# A nanobody at the surface of gamma-glutamylcyclotransferase

The starting design is a nanobody set against a largely helical face of gamma-glutamylcyclotransferase from Alphaproteobacteria. All structures and binding effects described here are computed, not measured.

Target, possibly one domain of the protein: MDHLFVYGSLQPGEANELVMKGIGGEWRKATIKGRWHEEGWGYVNHGLRGMVVDADGQEISGYIFTSSNLKSHWAMLDEFEGSDYERVETSAICPNGESVGVYVYALKRG

Starting binder: QVQLVETGGGLVQPGGSLRLSCTASGFTGEPLYMTWYRQAPGKQRELVAVIDAIVNTTNYTDSVRGRFTISRDNTKNMVYLQMNSLKPEDTAVYYCNVNLKSSWGQGTQVTVSS

Modelled complex:
Amino acid sequence: MDHLFVYGSLQPGEANELVMKGIGGEWRKATIKGRWHEEGWGYVNHGLRGMVVDADGQEISGYIFTSSNLKSHWAMLDEFEGSDYERVETSAICPNGESVGVYVYALKRG
Amino acid sequence: QVQLVETGGGLVQPGGSLRLSCTASGFTGEPLYMTWYRQAPGKQRELVAVIDAIVNTTNYTDSVRGRFTISRDNTKNMVYLQMNSLKPEDTAVYYCNVNLKSSWGQGTQVTVSS
Repeated sequence: MDHLFVYGSLQPGEANELVMKGIGGEWRKATIKGRWHEEGWGYVNHGLRGMVVDADGQEISGYIFTSSNLKSHWAMLDEFEGSDYERVETSAICPNGESVGVYVYALKRG
Repeated sequence: QVQLVETGGGLVQPGGSLRLSCTASGFTGEPLYMTWYRQAPGKQRELVAVIDAIVNTTNYTDSVRGRFTISRDNTKNMVYLQMNSLKPEDTAVYYCNVNLKSSWGQGTQVTVSS
């Protein structure tokens, strides 16, 4: 089972949730540590800020999407997110204090 | 090069129906993800219907669920959108996409007006 942390347009109720509905999986509220930036196609098109992972940053609220189908969809998700973002690993914290290793699409820092 | 051609748009009265067609060519690999988007004047392009051929599912945004049906014909590399019970808020330019590529066609205009 792979885990994806979602904080932008792929979230439940956001503009691109249909992408995740197509994959099929389970959602859990969670946070990661990072810093918001007013950048990326999600911000330009939907007003949804991008973020960079930063252990010393602020709490970023979102959802963990868990699915056995993620392995077969990483190439599609990478294409969907495009060149503004890169898929990286971090830890998400659930409300019960559980730490979960997740992938996240973070803004590229060059 | 990926080429996408949308057809079938037009002017219809509220409650009417249209069938949009999309021909996709020039892409590599299998058509695994087929979508219809729409863009109303002054708004961002929004995803309205999707086929995911990897897990064999279809999904729709709430505003069109039960009225629109996405389908495909792999033997002809065609994607369709059957739109029934059309409403004025469905007025938009409609675009198809295959495998979520960044290339777009010209779209086809759908206008729902009394």

Numbering is sequential along each chain, not by an antibody scheme. In the binder's CDR2 loop, Asp52 hydrogen-bonds to target His73, Ile54 rests against the same histidine, and Thr57 hydrogen-bonds to the backbone of target Gly22. Binder Leu47, Val50 and Thr61 gather around target Leu18. Tyr33 of CDR1 and Leu100 of CDR3 meet target Met76, while binder Lys101 lies along target Glu79.

Trial 1. Predicted affinity with threonine in place of Ile54: a large decline from the starting design. Isoleucine lies against target His73, whereas the variant has no reliable pose. The smaller, more polar threonine probably covers the ring poorly.

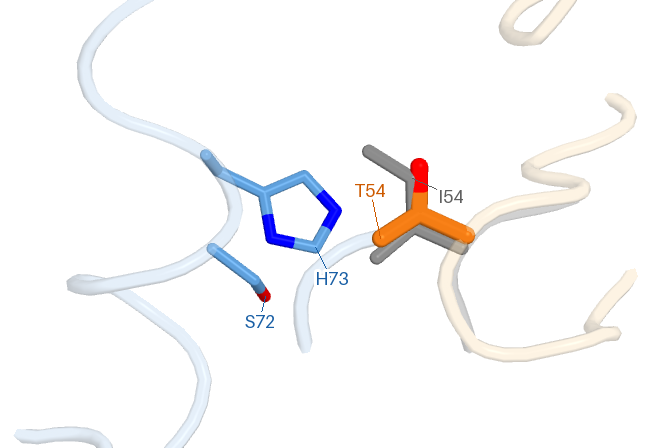
Threonine in place of Ile54 near target Ser72 and His73, with old side chains gray, new ones orange and target residues blue. Throughout, dashed lines are the polar contacts of just the one model drawn; the text counts only contacts that most of the models share.

Trial 2. Computationally, the binder carrying leucine in place of Ile54 and aspartate in place of Lys101 binds less well than the starting design. Leucine keeps the contact with target His73, but aspartate brings a negative charge close to target Glu79. Repulsion is a plausible cause, though the two substitutions cannot be judged separately.

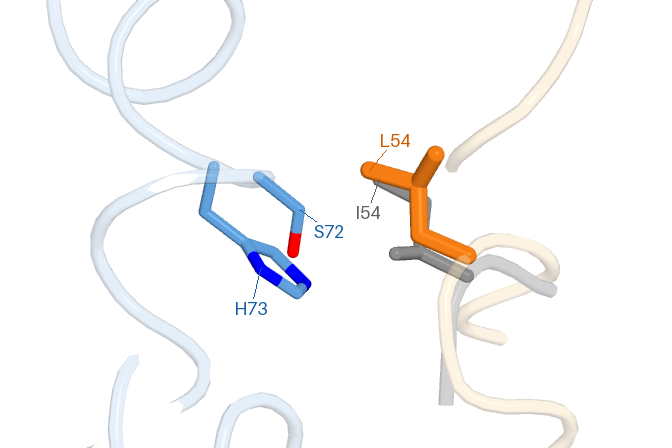
Leucine in place of Ile54, with target Ser72 and His73.

Trial 3. The variant with glycine in place of Leu100 is predicted to bind more strongly and becomes the best design so far. Leucine presses on target Met76 and Phe80; glycine only grazes these and Glu79, and binder Asp52 loses its contact with target Gly22. Lost packing does not explain a gain, but glycine may let CDR3 settle more comfortably against the helix.

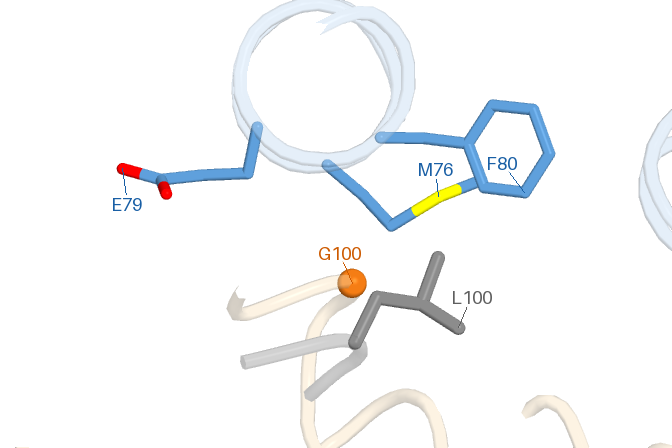
Glycine in place of Leu100, with target Met76, Glu79 and Phe80.

Trial 4. With alanine in place of Val50, predicted affinity decreases relative to the best design so far. Valine reaches target Leu18, while alanine makes no lasting contact. Binder Tyr33 gains packing on target Val19, and binder Thr61 on target Leu18, but these apparently cannot replace valine's nonpolar bulk.

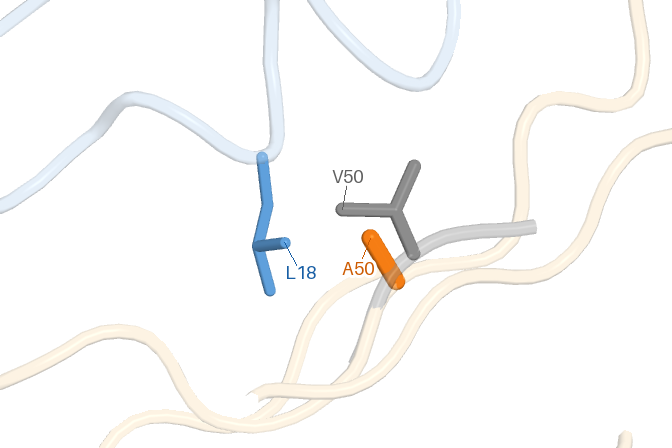
Alanine in place of Val50, with target Leu18.

Trial 5. For the variant with leucine in place of Asp52, modelled affinity declines steeply. Aspartate both touches and hydrogen-bonds to target His73. Leucine is similar in size but has neither charge nor hydrogen-bonding groups on its side chain, which may be why no dependable pose emerges.

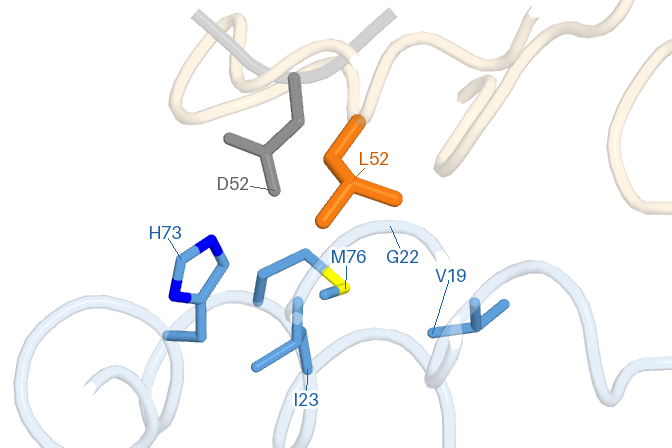
Leucine in place of Asp52, with target Val19, Gly22, Ile23, His73 and Met76.

Trial 6. Predicted affinity with phenylalanine in place of Tyr33: an improvement, and the substitution joins Gly100 in the best design so far. The ring keeps its contact with target Met76 and now also meets target Val19. These nonpolar neighbors probably suit a ring with no hydroxyl to bury.

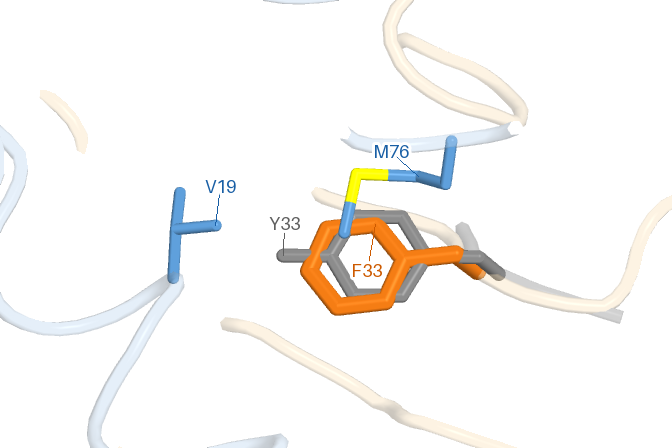
Phenylalanine in place of Tyr33, with target Val19 and Met76.

Trial 7. Computationally, the binder carrying serine in place of Gly100 compares unfavorably with the best design so far. Glycine's light touch on target Met76, Glu79 and Phe80 disappears. Binder Lys101 trades its packing and salt bridge with target Glu79 for a hydrogen bond to the target's Phe80 backbone. Since leucine also fares worse than glycine, the loop may need flexibility or clearance here.

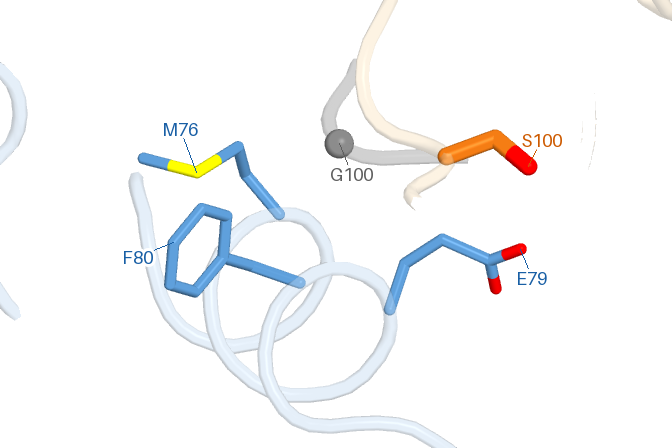
Serine in place of Gly100, with target Met76, Glu79 and Phe80.

Trial 8. The variant with threonine in place of Ile54, now alongside Phe33 and Gly100, is expected to bind far more weakly. Isoleucine spans target Ser72 and His73, but threonine reaches only the histidine. New hydrogen bonds from binder Gln44 to target His46 and the Asn45 backbone do not compensate. The repeated result suggests a need for a larger nonpolar side chain.

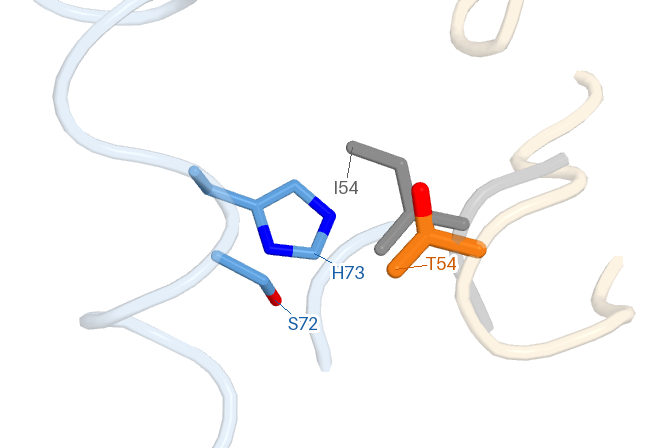
Threonine in place of Ile54, with target Ser72 and His73.

Trial 9. With aspartate in place of Phe33, predicted affinity decreases sharply, and the model finds no convincing pose. The substitution removes the ring from target Val19 and Met76 and offers them a charge, which is probably costly to strip of water.

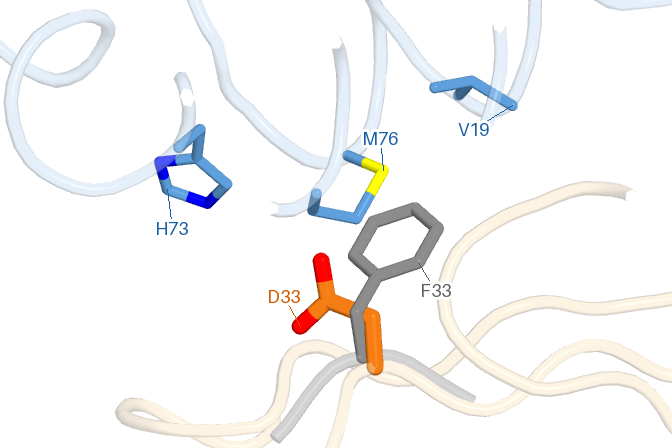
Aspartate in place of Phe33, laid onto the earlier design's pose, with target Val19, His73 and Met76.

Trial 10. For the variant with tyrosine in place of Lys101, computed affinity holds about steady, and lysine stays. Tyrosine still lies against target Glu79 but cannot form lysine's salt bridge. That charge pair therefore seems dispensable when another large side chain supplies contact.

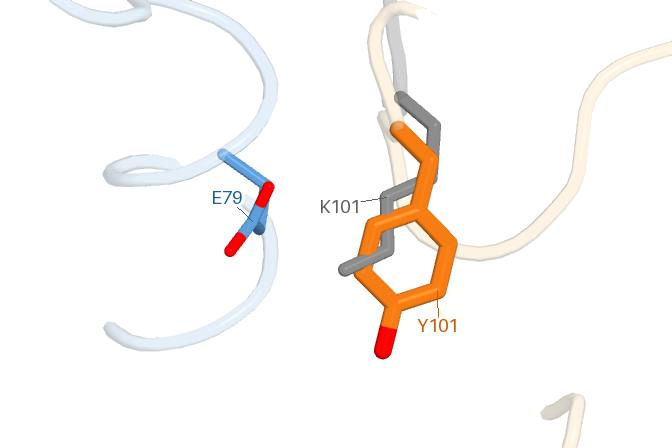
Tyrosine in place of Lys101, with target Glu79.

Trial 11. Predicted affinity with arginine in place of Lys101: little departure from the best design so far, which is retained. Arginine leaves target Glu79 to lie against target Trp41 and Phe80, hydrogen-bonding to the latter's backbone. The new contacts appear to be worth about as much as the old.

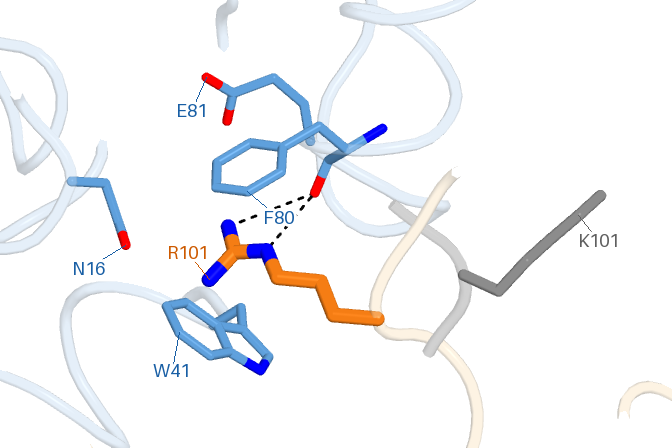
Arginine in place of Lys101, with the old binder laid onto the new pose, near target Asn16, Trp41, Phe80 and Glu81.

Trial 12. Computationally, the binder carrying phenylalanine in place of Asn99 binds less well than the best design so far. The ring packs against target Met76 and Glu79, which asparagine merely brushes. However, binder Lys101 loses its hold on target Glu79, and binder Ile54 leaves target Ser72. The added bulk seems to displace contacts elsewhere.

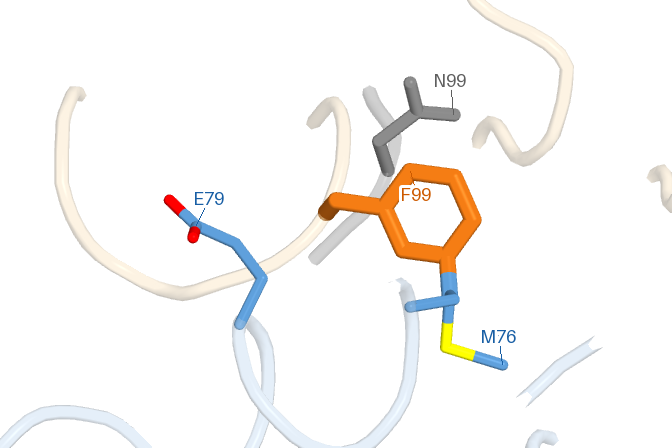
Phenylalanine in place of Asn99, with target Met76 and Glu79.

Trial 13. The variant with valine in place of Phe33 and leucine in place of Val55 is predicted to bind much more weakly. Val33 keeps target Met76 but misses target Val19. Leu55 adds target Ile23 and His73 to the existing Asn69 contact, while binder Thr57 loses its hydrogen bond to target Gly22. Either the missing ring or a shifted CDR2 could be responsible.

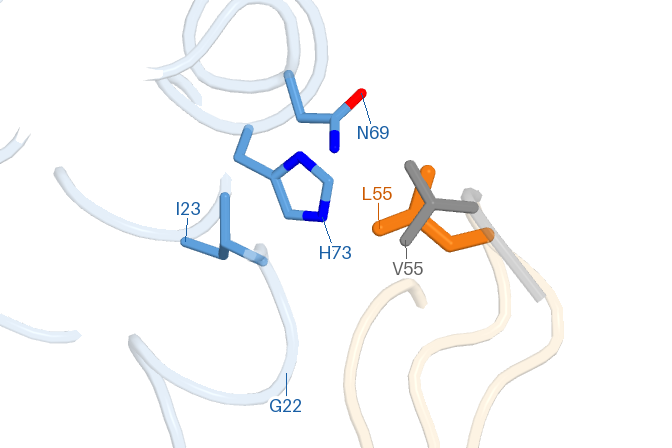
Leucine in place of Val55, with target Gly22, Ile23, Asn69 and His73.

Trial 14. With methionine in place of Asn59, predicted affinity roughly holds, and asparagine stays. Methionine extends the contact from target Lys21 to Leu18 and Gly22 as well. The contacts do not show why this wider reach brings no clear benefit.

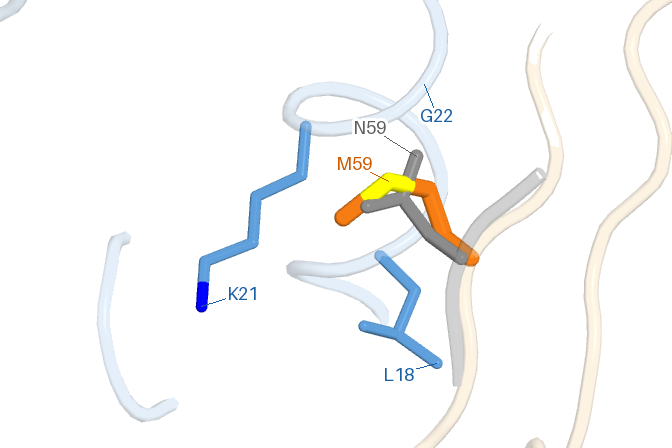
Methionine in place of Asn59, with target Leu18, Lys21 and Gly22.

Trial 15. For the variant with asparagine in place of Asp52, modelled affinity declines greatly. The hydrogen bond to target His73 survives, but the packing against it is lost, and binder Val55 leaves target Asn69. Because asparagine nearly matches aspartate in shape, the negative charge probably matters, perhaps by strengthening the bond to histidine.

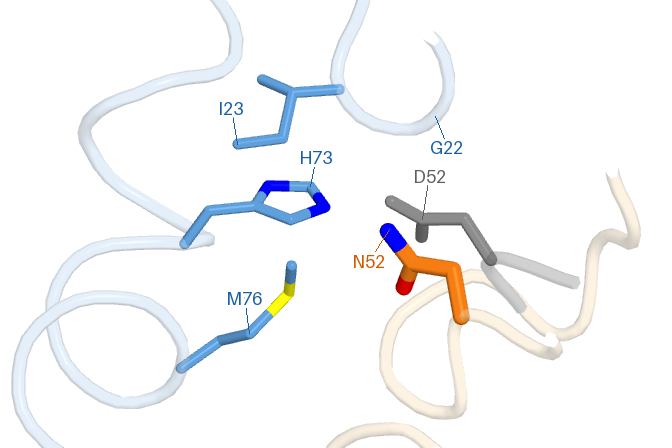
Asparagine in place of Asp52, with target Gly22, Ile23, His73 and Met76.

Trial 16. Predicted affinity with threonine in place of Asp52 and aspartate in place of Asn59: a large decline. No trustworthy pose remains to show the former contacts with target His73 and Lys21. Losing Asp52 could suffice, given the earlier trials, so the effect of Asp59 is unknown.

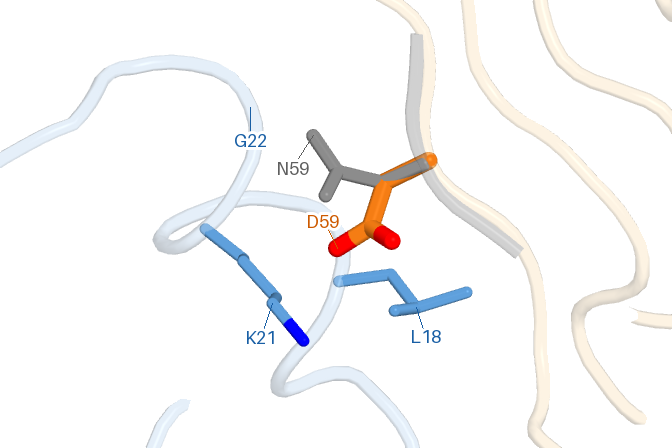
Aspartate in place of Asn59, laid onto the earlier design's pose, with target Leu18, Lys21 and Gly22.

Trial 17. Computationally, the binder carrying glycine in place of Pro31 and arginine in place of Ser102 compares favorably with the best design so far, and both substitutions are kept. Position 31 has no stable target contact before or after. Unlike serine, Arg102 reaches the target, resting on Trp41 and hydrogen-bonding to the Phe80 backbone, which also gains a hydrogen bond with the backbone of binder Gly100. Arginine suits an aromatic ring beside a backbone carbonyl, but Gly31 may contribute through loop flexibility.

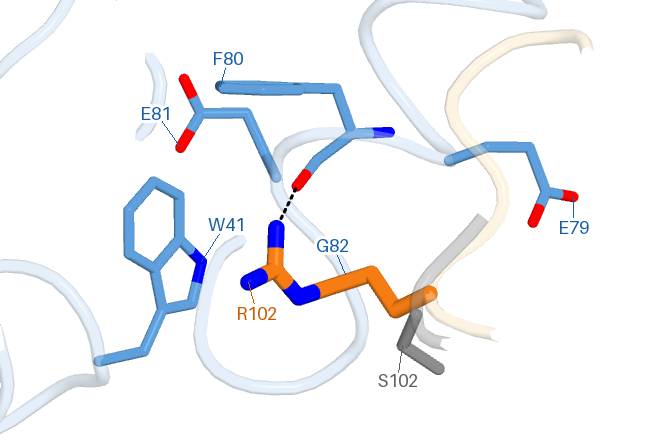
Arginine in place of Ser102, with target Trp41, Glu79, Phe80, Glu81 and Gly82.

Trial 18. The variant with asparagine in place of Asp52, now alongside Gly31 and Arg102, is expected to bind far more weakly. Where aspartate engages target His73, asparagine yields no credible pose. The added CDR3 contacts apparently cannot make up for the missing carboxylate.

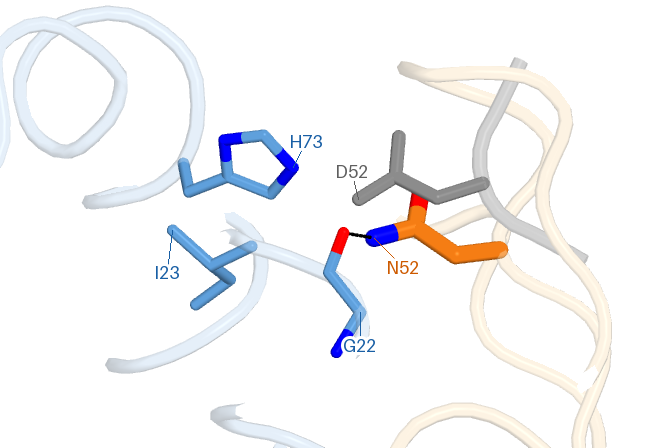
Asparagine in place of Asp52, with target Gly22, Ile23 and His73.

Trial 19. With asparagine in place of Thr57, predicted affinity is about unchanged, and threonine stays. Asparagine keeps the hydrogen bond to the target's Gly22 backbone and adds another to that of Lys21. Such bonds may gain little over those the same groups make with water.

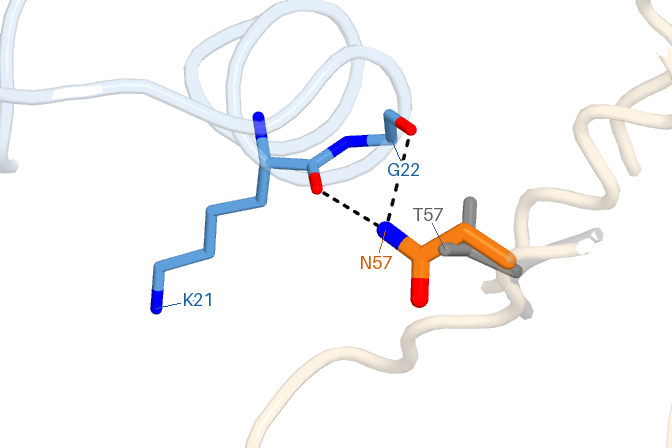
Asparagine in place of Thr57, with target Lys21 and Gly22.

The best design overall comes from trial 17 and carries Gly31, Phe33, Gly100 and Arg102. Its interface is modelled with confidence, and it is predicted to bind far better than the starting design.

Final binder: QVQLVETGGGLVQPGGSLRLSCTASGFTGEGLFMTWYRQAPGKQRELVAVIDAIVNTTNYTDSVRGRFTISRDNTKNMVYLQMNSLKPEDTAVYYCNVNGKRSWGQGTQVTVSS

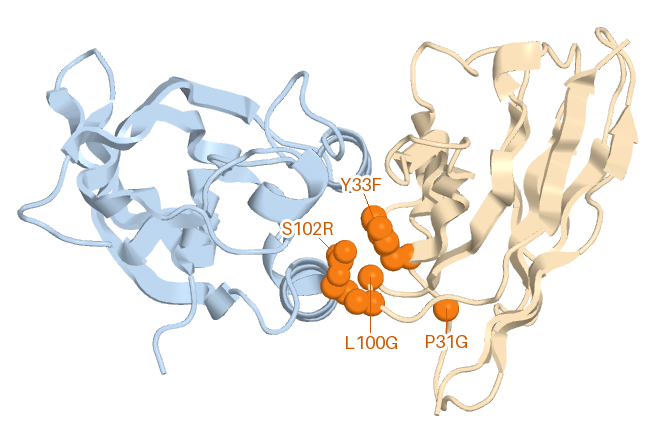
The final complex, with the target pale blue, the binder pale orange and side chains that differ from the start as orange spheres.

Against this target, the predictions favor aspartate at binder position 52 and a sizable nonpolar residue such as isoleucine at 54, both engaging target His73. They favor phenylalanine at 33 over target Val19 and Met76, and valine at 50 against target Leu18. In CDR3 they prefer glycine at 100 and, in combination with Gly31, arginine at 102 beside target Trp41 and Phe80. Binder position 101 accepts lysine, arginine or tyrosine, and positions 57 and 59 allow some variation.

The predictions weigh against replacing Asp52, even with asparagine, and against aspartate at 33, alanine at 50, threonine at 54, a bulky ring at 99, and leucine or serine at 100. A negative charge facing target Glu79 is also suspect, although it is never tested alone.